Interviewer: The target is glutathione S-transferase omega: RSGGSRSAAPGPVPEGVIRLYSMRFCPFAQRTRLVLRAKGISHEVININLKNKPDWFFEKNPFGLVPVLETSKGQLIYESPITCEYLDDAFPGRKLMPSDPYERAFQKMLLEHFSKVLYDQSLHVLGCMSLS

The starting design is an 80-residue minibinder: MSEEERLEYIREIILAAFEELFGEKLEETDEAAIKAVKKLDELALKVSDNHNKFSLAIMAAVFVSAFKSAEEFKAYLLSQ

Co-folded model of the target and the binder:
Amino acid sequence: RSGGSRSAAPGPVPEGVIRLYSMRFCPFAQRTRLVLRAKGISHEVININLKNKPDWFFEKNPFGLVPVLETSKGQLIYESPITCEYLDDAFPGRKLMPSDPYERAFQKMLLEHFSKVLYDQSLHVLGCMSLS
Amino acid sequence: MSEEERLEYIREIILAAFEELFGEKLEETDEAAIKAVKKLDELALKVSDNHNKFSLAIMAAVFVSAFKSAEEFKAYLLSQ
């Protein structure tokens, strides 16, 4: 699959597949891709040019941000932590998140803190999820 | 998770993330890989000494994604 110029809106997601709208060098979309791979989930990826977003992409996420998951039934899930939790809950295989509610909350807090640690190290992640 | 388990898992995920993002294999014996494992573990410990595999996998992906190319990744790590 080659990247390229602006493309027309994609067709429906095939049965048995979940679609990830992504950007190649986006750490938030990469979180979702790692979960997809770790759980062995059959998926397809469409990369979005976030600097020149196609108009149809705002129909998938009104904020125009990646990652976005789309199911074969047309259901849309966005926000990186939400997509990861959804995949962990909705698909069989090894559970990646703890079942205990406090432990799950604690892990989410750690991820928020880690982003600040990277920023303090001047490891700036160019934003595919700029300010949410 | 023991220190050995954590470091082994960090290495596994960094190598996978590197290959996914940059399209080339990073050998575990590469000096940059060795330094990346140590650096990520150091940064993760600044957050907490209690991590599970899910949080470490995401941290590794975020860390590797901070670099625009394999060359930038290696140059940074070798300077550390």

What does the site look like?

Designer: It is mostly helical, mixing hydrophobic target residues such as Leu34, Leu110 and Phe114 with charged and polar ones such as Arg31, Arg37 and Gln107. Every structure and outcome here is predicted rather than measured.

Interviewer: Would Lys46Trp+Phe67Trp be expected to raise or lower binding?

Designer: Lower it, most likely. Bulky rings enter the binder's helix 2 and a loop, but neither the start nor this mutant docks reliably, so contacts cannot say why. The start remains the parent sequence, our best so far.

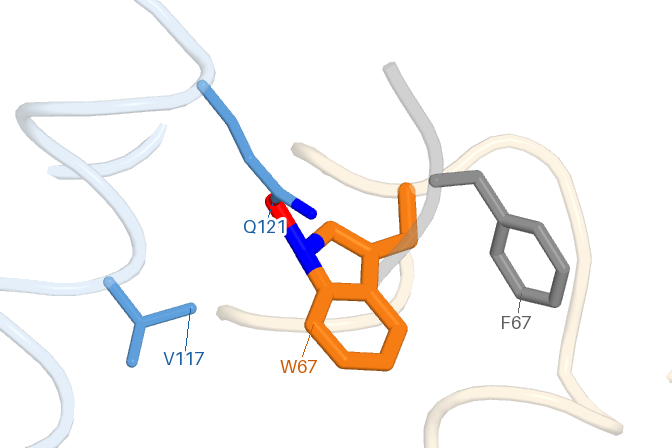
Phe67Trp near target Val117 and Gln121, with the old binder overlaid on the new pose, the old side chain gray, the new orange and target residues blue. Dashes in these pictures mark polar contacts in a single prediction; the text counts only contacts that most of the models share.

Interviewer: Is Val62Asp favourable or unfavourable?

Designer: Strongly favourable, by prediction. The binder now has a credible pose, with Asp62 in helix 3 forming a salt bridge to target Arg31 and resting against Phe114. That charge pairing plausibly anchors it. This becomes the parent sequence.

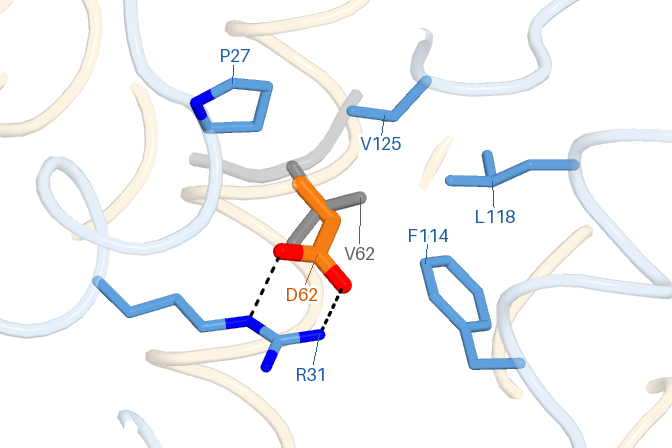
Val62Asp with target Arg31, Phe114 and Leu118.

Interviewer: Say we introduce Ala57Gly. Gain, loss or no real change?

Designer: No real change is predicted. This helix 3 position only grazes target Leu34 either way, so its methyl group seems dispensable. Alanine stays.

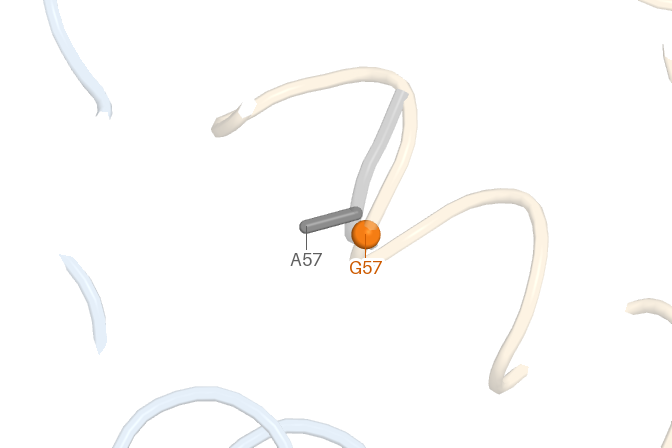
Ala57Gly, with no target residue close enough to draw.

Interviewer: Is Gly23Glu+Leu40Ile an upgrade or a downgrade?

Designer: A large predicted downgrade. The loop glutamate gains a salt bridge to target Arg24, but isoleucine in helix 2 loses leucine's contact with target Phe114. Lost packing or lost glycine flexibility could be responsible.

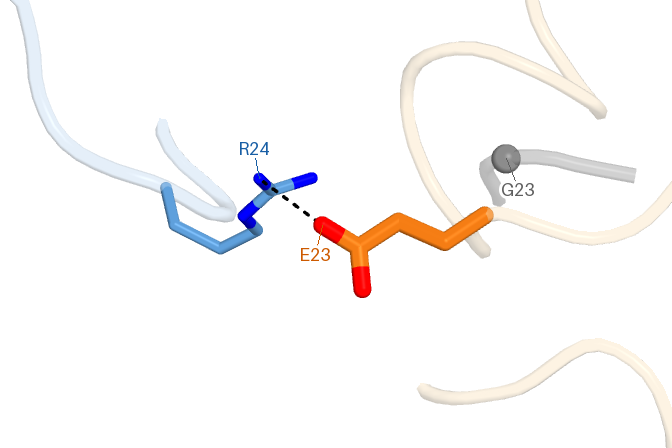
Gly23Glu beside target Arg24.

Interviewer: Should Glu20Asp+Asn52Ser be considered a downgrade?

Designer: No, a predicted upgrade. In helix 1, the shorter aspartate keeps the salt bridges to target Arg33 and Arg37 and adds a hydrogen bond to Gln30. The loop serine gives up target Pro98 but adds a hydrogen bond to Gln107. Either could help, and both join the parent sequence.

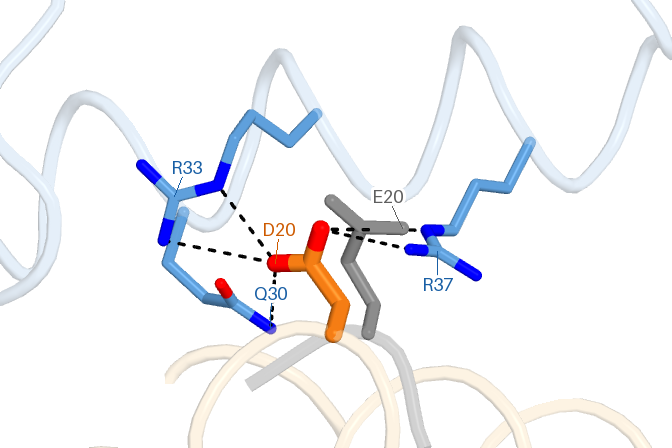
Glu20Asp with target Gln30, Arg33 and Arg37.

Interviewer: Does His51Pro make the binder stickier?

Designer: No, about equally sticky in the model. The loop histidine only brushes target Gln107 and Leu110, and proline still brushes Gln107, so little seems at stake. Histidine stays.

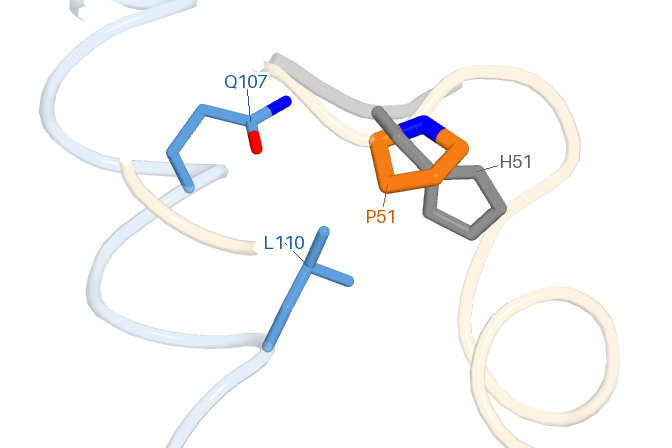
His51Pro near target Gln107 and Leu110.

Interviewer: Would Ala17Gly+Lys53Pro raise or lower binding?

Designer: Neither; predicted binding holds steady. Glycine in helix 1 keeps the backbone hydrogen bond to target Gln30 but stops packing against Leu34. Proline in helix 3 loses a backbone hydrogen bond to target Leu96 while removing a positive charge near Arg94. Neither is kept.

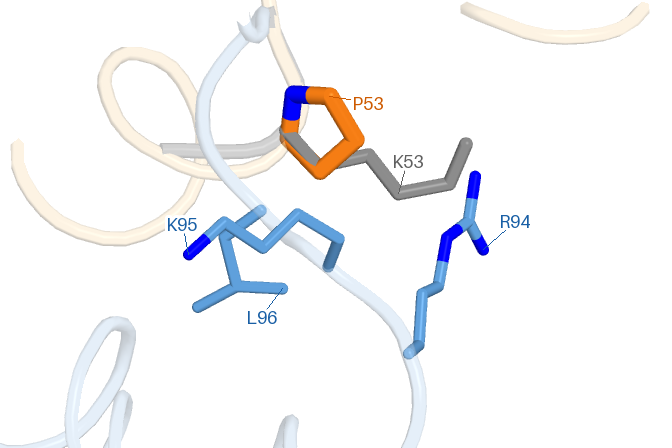
Lys53Pro with target Arg94, Lys95 and Leu96.

Interviewer: Is Lys53Pro alone favourable or unfavourable?

Designer: It looks neutral in the prediction, so lysine stays. Proline still touches target Leu96 but has no amide hydrogen to donate. Relief from repulsion by target Arg94 may offset the missing backbone bond.

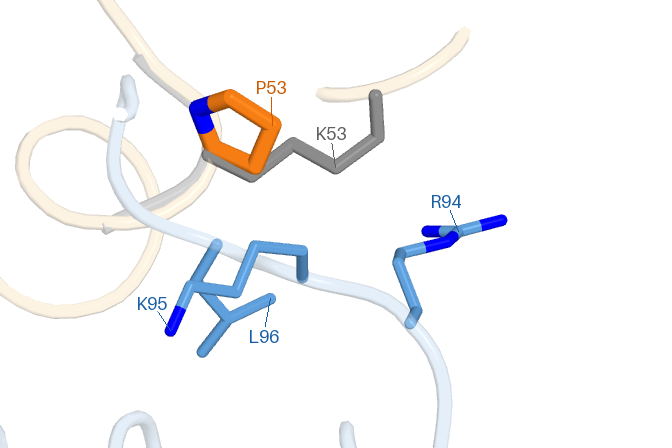
Lys53Pro alone, beside target Arg94, Lys95 and Leu96.

Interviewer: Suppose we make Tyr76Ile. Gain, loss or no real change?

Designer: A large predicted loss. The helix 4 tyrosine lies against target Leu123, and with isoleucine the binder has no dependable placement. The ring may support both that contact and the binder's fold.

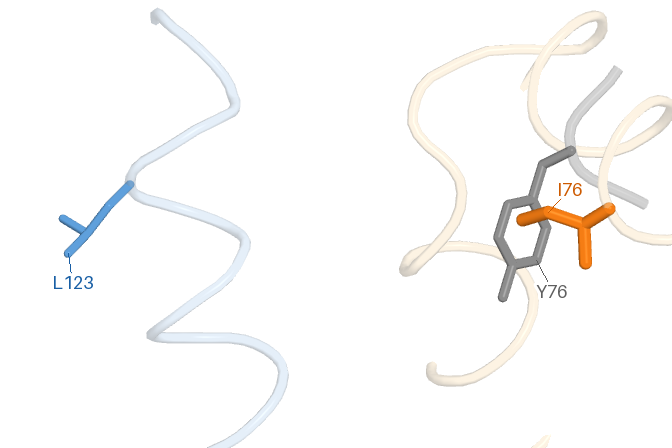
Tyr76Ile near target Leu123.

Interviewer: Is Val47Leu+Asp62Asn an upgrade or a downgrade?

Designer: A predicted downgrade. Leucine in helix 2 reaches target Leu110 and Val117 as well as His113 and Phe114. Asparagine touches target Phe114 and Val125 but trades the Arg31 salt bridge for a hydrogen bond. The lost charge may outweigh the extra packing, though neither substitution is isolated.

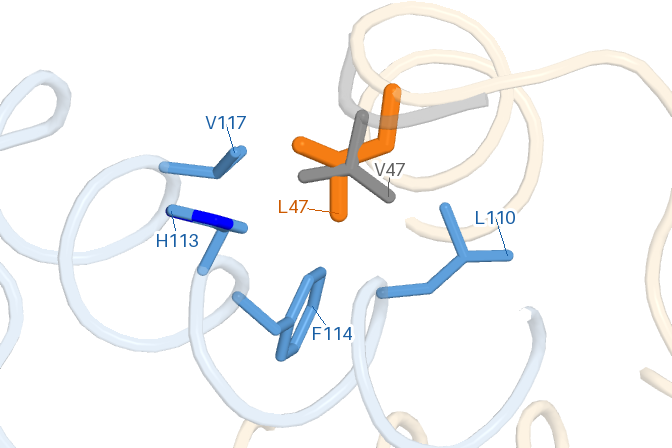
Val47Leu with target Leu110, His113, Phe114 and Val117.

Interviewer: Should Leu40Lys count as a downgrade?

Designer: Yes, a severe one by prediction. Lysine finds no lasting partner where leucine meets target Phe114, and binder Leu43 loses that ring too. Together with the earlier isoleucine mutant, this suggests that both leucine's shape and its hydrophobicity matter.

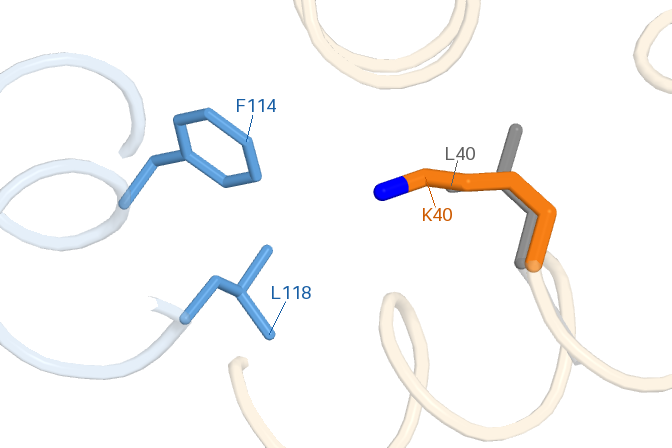
Leu40Lys near target Phe114 and Leu118.

Interviewer: Does Leu21Met make it stickier?

Designer: No, modelled binding is about the same. In helix 1, methionine preserves the backbone hydrogen bond to target Arg24 and the packing against Phe25, adding a contact with Gln30. Either hydrophobic side chain apparently serves, and leucine stays.

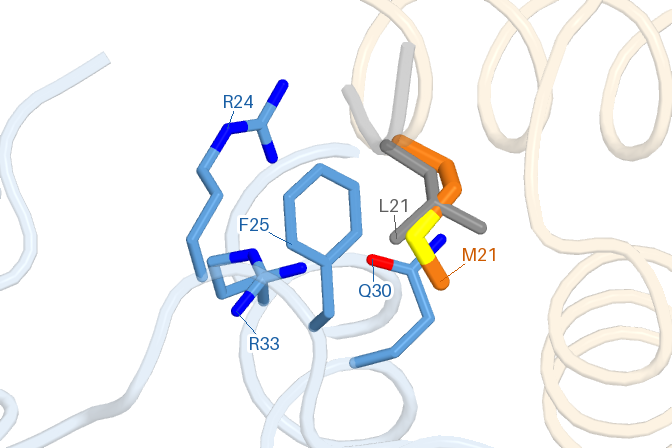
Leu21Met with target Arg24, Phe25 and Gln30.

Interviewer: Would Ala16Leu be expected to raise or lower binding?

Designer: Raise it, most likely. Alanine in helix 1 hardly reaches target Leu34 and Arg37, whereas leucine settles against both and Ala38, presumably burying more nonpolar surface. Although binder Ser55 and Met59 lose touch with target Leu111, this becomes the parent sequence.

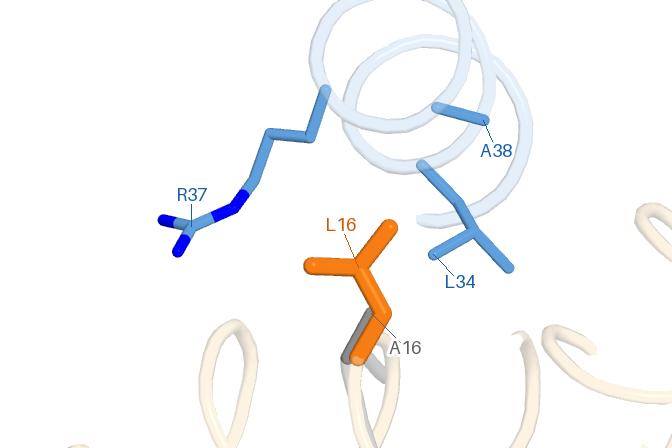
Ala16Leu with target Leu34, Arg37 and Ala38.

Interviewer: Is Ser48Ile+Asp62Ile favourable or unfavourable?

Designer: Strongly unfavourable, by prediction. Loop position 48 meets target Phe106 and Leu110 either way. Binder Ile62 lies against target Arg31, Phe114 and Leu118 but cannot form the salt bridge. That loss is the likelier cause, since valine and the asparagine mutant also trail aspartate.

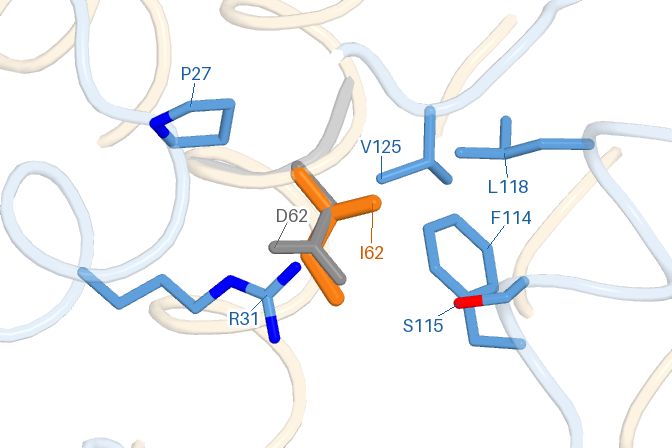
Asp62Ile with target Arg31, Phe114 and Leu118.

Interviewer: With Phe63Leu+Ala66Gln, is there a gain, a loss or no real change?

Designer: No real change is expected. In helix 3, leucine loosens phenylalanine's contact with target Leu123, while glutamine maintains alanine's. A new salt bridge from binder Glu19 to target Arg37 may compensate. Neither substitution is kept.

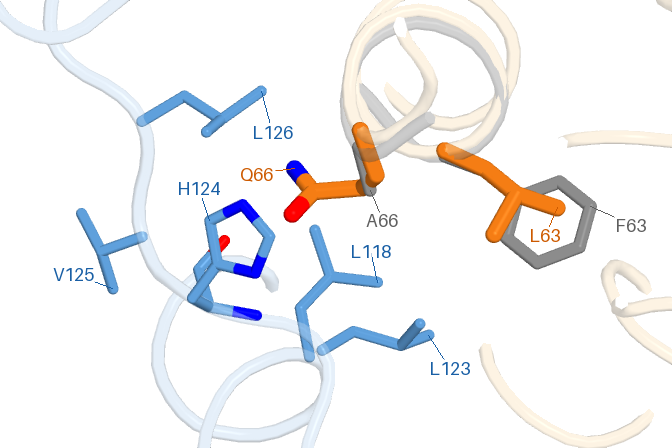
Phe63Leu+Ala66Gln near target Leu118, Leu123 and Val125.

Interviewer: Is Ala44Val+Lys53Pro an upgrade or a downgrade?

Designer: A sideways move in the model. Valine in helix 2 meets target Phe114, which alanine only skims, and proline again sheds both the repulsion and the backbone bond. The added packing brings no evident benefit, so the parent sequence stands.

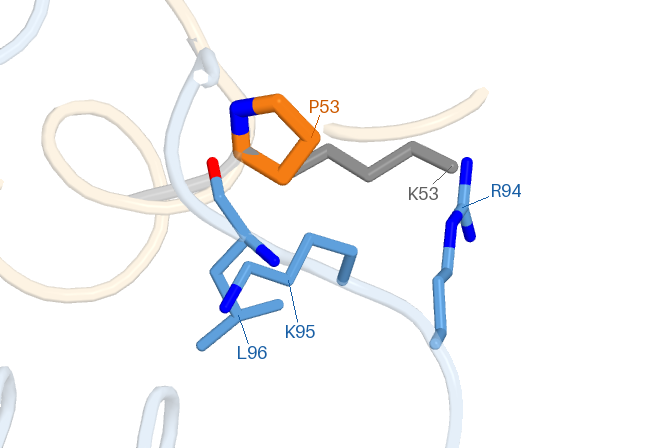
Lys53Pro in this pair, near target Arg94, Lys95 and Leu96.

Interviewer: Should Asn50Asp be considered a downgrade?

Designer: No, it is predicted to be essentially a lateral move. This loop residue keeps its contacts with target Phe106 and Gln107, but a hydrogen bond to Glu103 gives way to neighbouring negative charges. The contacts don't explain why that is tolerated. Asparagine stays.

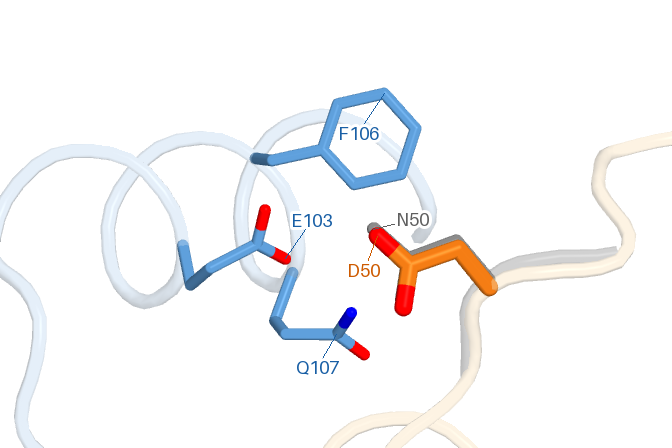
Asn50Asp with target Glu103, Phe106 and Gln107.

Interviewer: Does Glu19Asp+Ser55Asn make the binder stickier?

Designer: No, computed binding is about equal. Aspartate in helix 1 turns a glancing contact with target Arg37 into a salt bridge. Asparagine in helix 3 extends serine's hydrogen bonding to target Gln107 and touches Leu111. Contacts lost elsewhere, with target Glu103, Phe106 and Val117, may cancel these gains. Neither is kept.

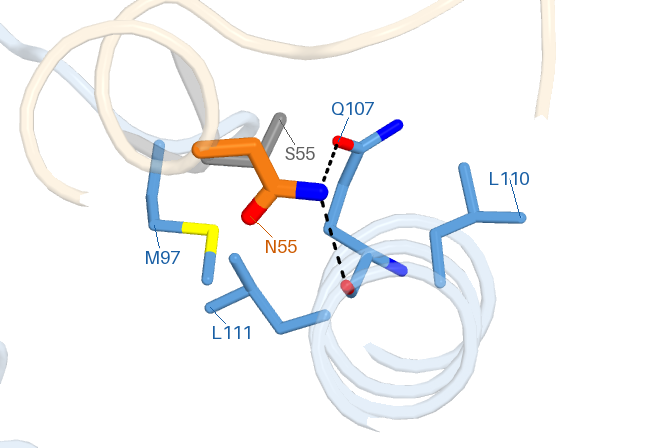
Ser55Asn with target Gln107, Leu110 and Leu111.

Interviewer: Which design is best overall?

Designer: Ala16Leu+Glu20Asp+Asn52Ser+Val62Asp, predicted to bind far better than the start, with a confidently modelled interface: MSEEERLEYIREIILLAFEDLFGEKLEETDEAAIKAVKKLDELALKVSDNHSKFSLAIMAADFVSAFKSAEEFKAYLLSQ

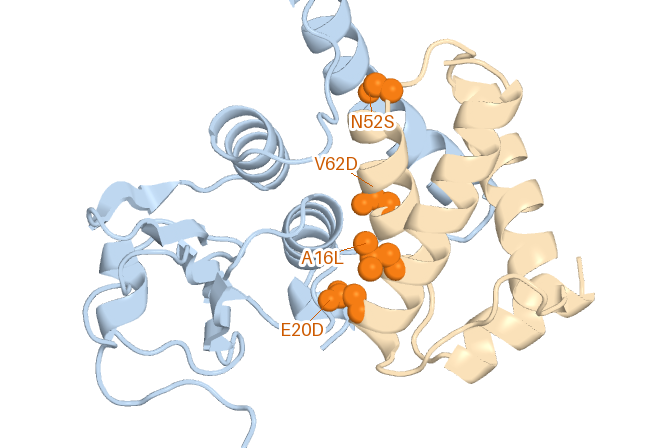
The final complex, with the target pale blue, the binder pale orange and side chains that differ from the start as orange spheres.

Interviewer: What does this target want from a binder?

Designer: The predictions favour acids facing its helical arginines, above all binder Asp62 against target Arg31. They also favour short polar side chains at binder positions 20 and 52, supported only as a pair: aspartate facing target Gln30, Arg33 and Arg37, and serine facing Gln107.

Hydrophobic packing appears to complete the interface, with binder Leu16 against target Leu34, binder Leu40 against target Phe114, and the aromatic ring of binder Tyr76 against target Leu123.

The predictions argue against an uncharged residue at binder position 62, lysine or possibly isoleucine at 40, and isoleucine at 76. Binder positions 21, 50, 51, 53 and 57 tolerate the substitutions tried, and an extra contact alone is no assurance of better predicted binding.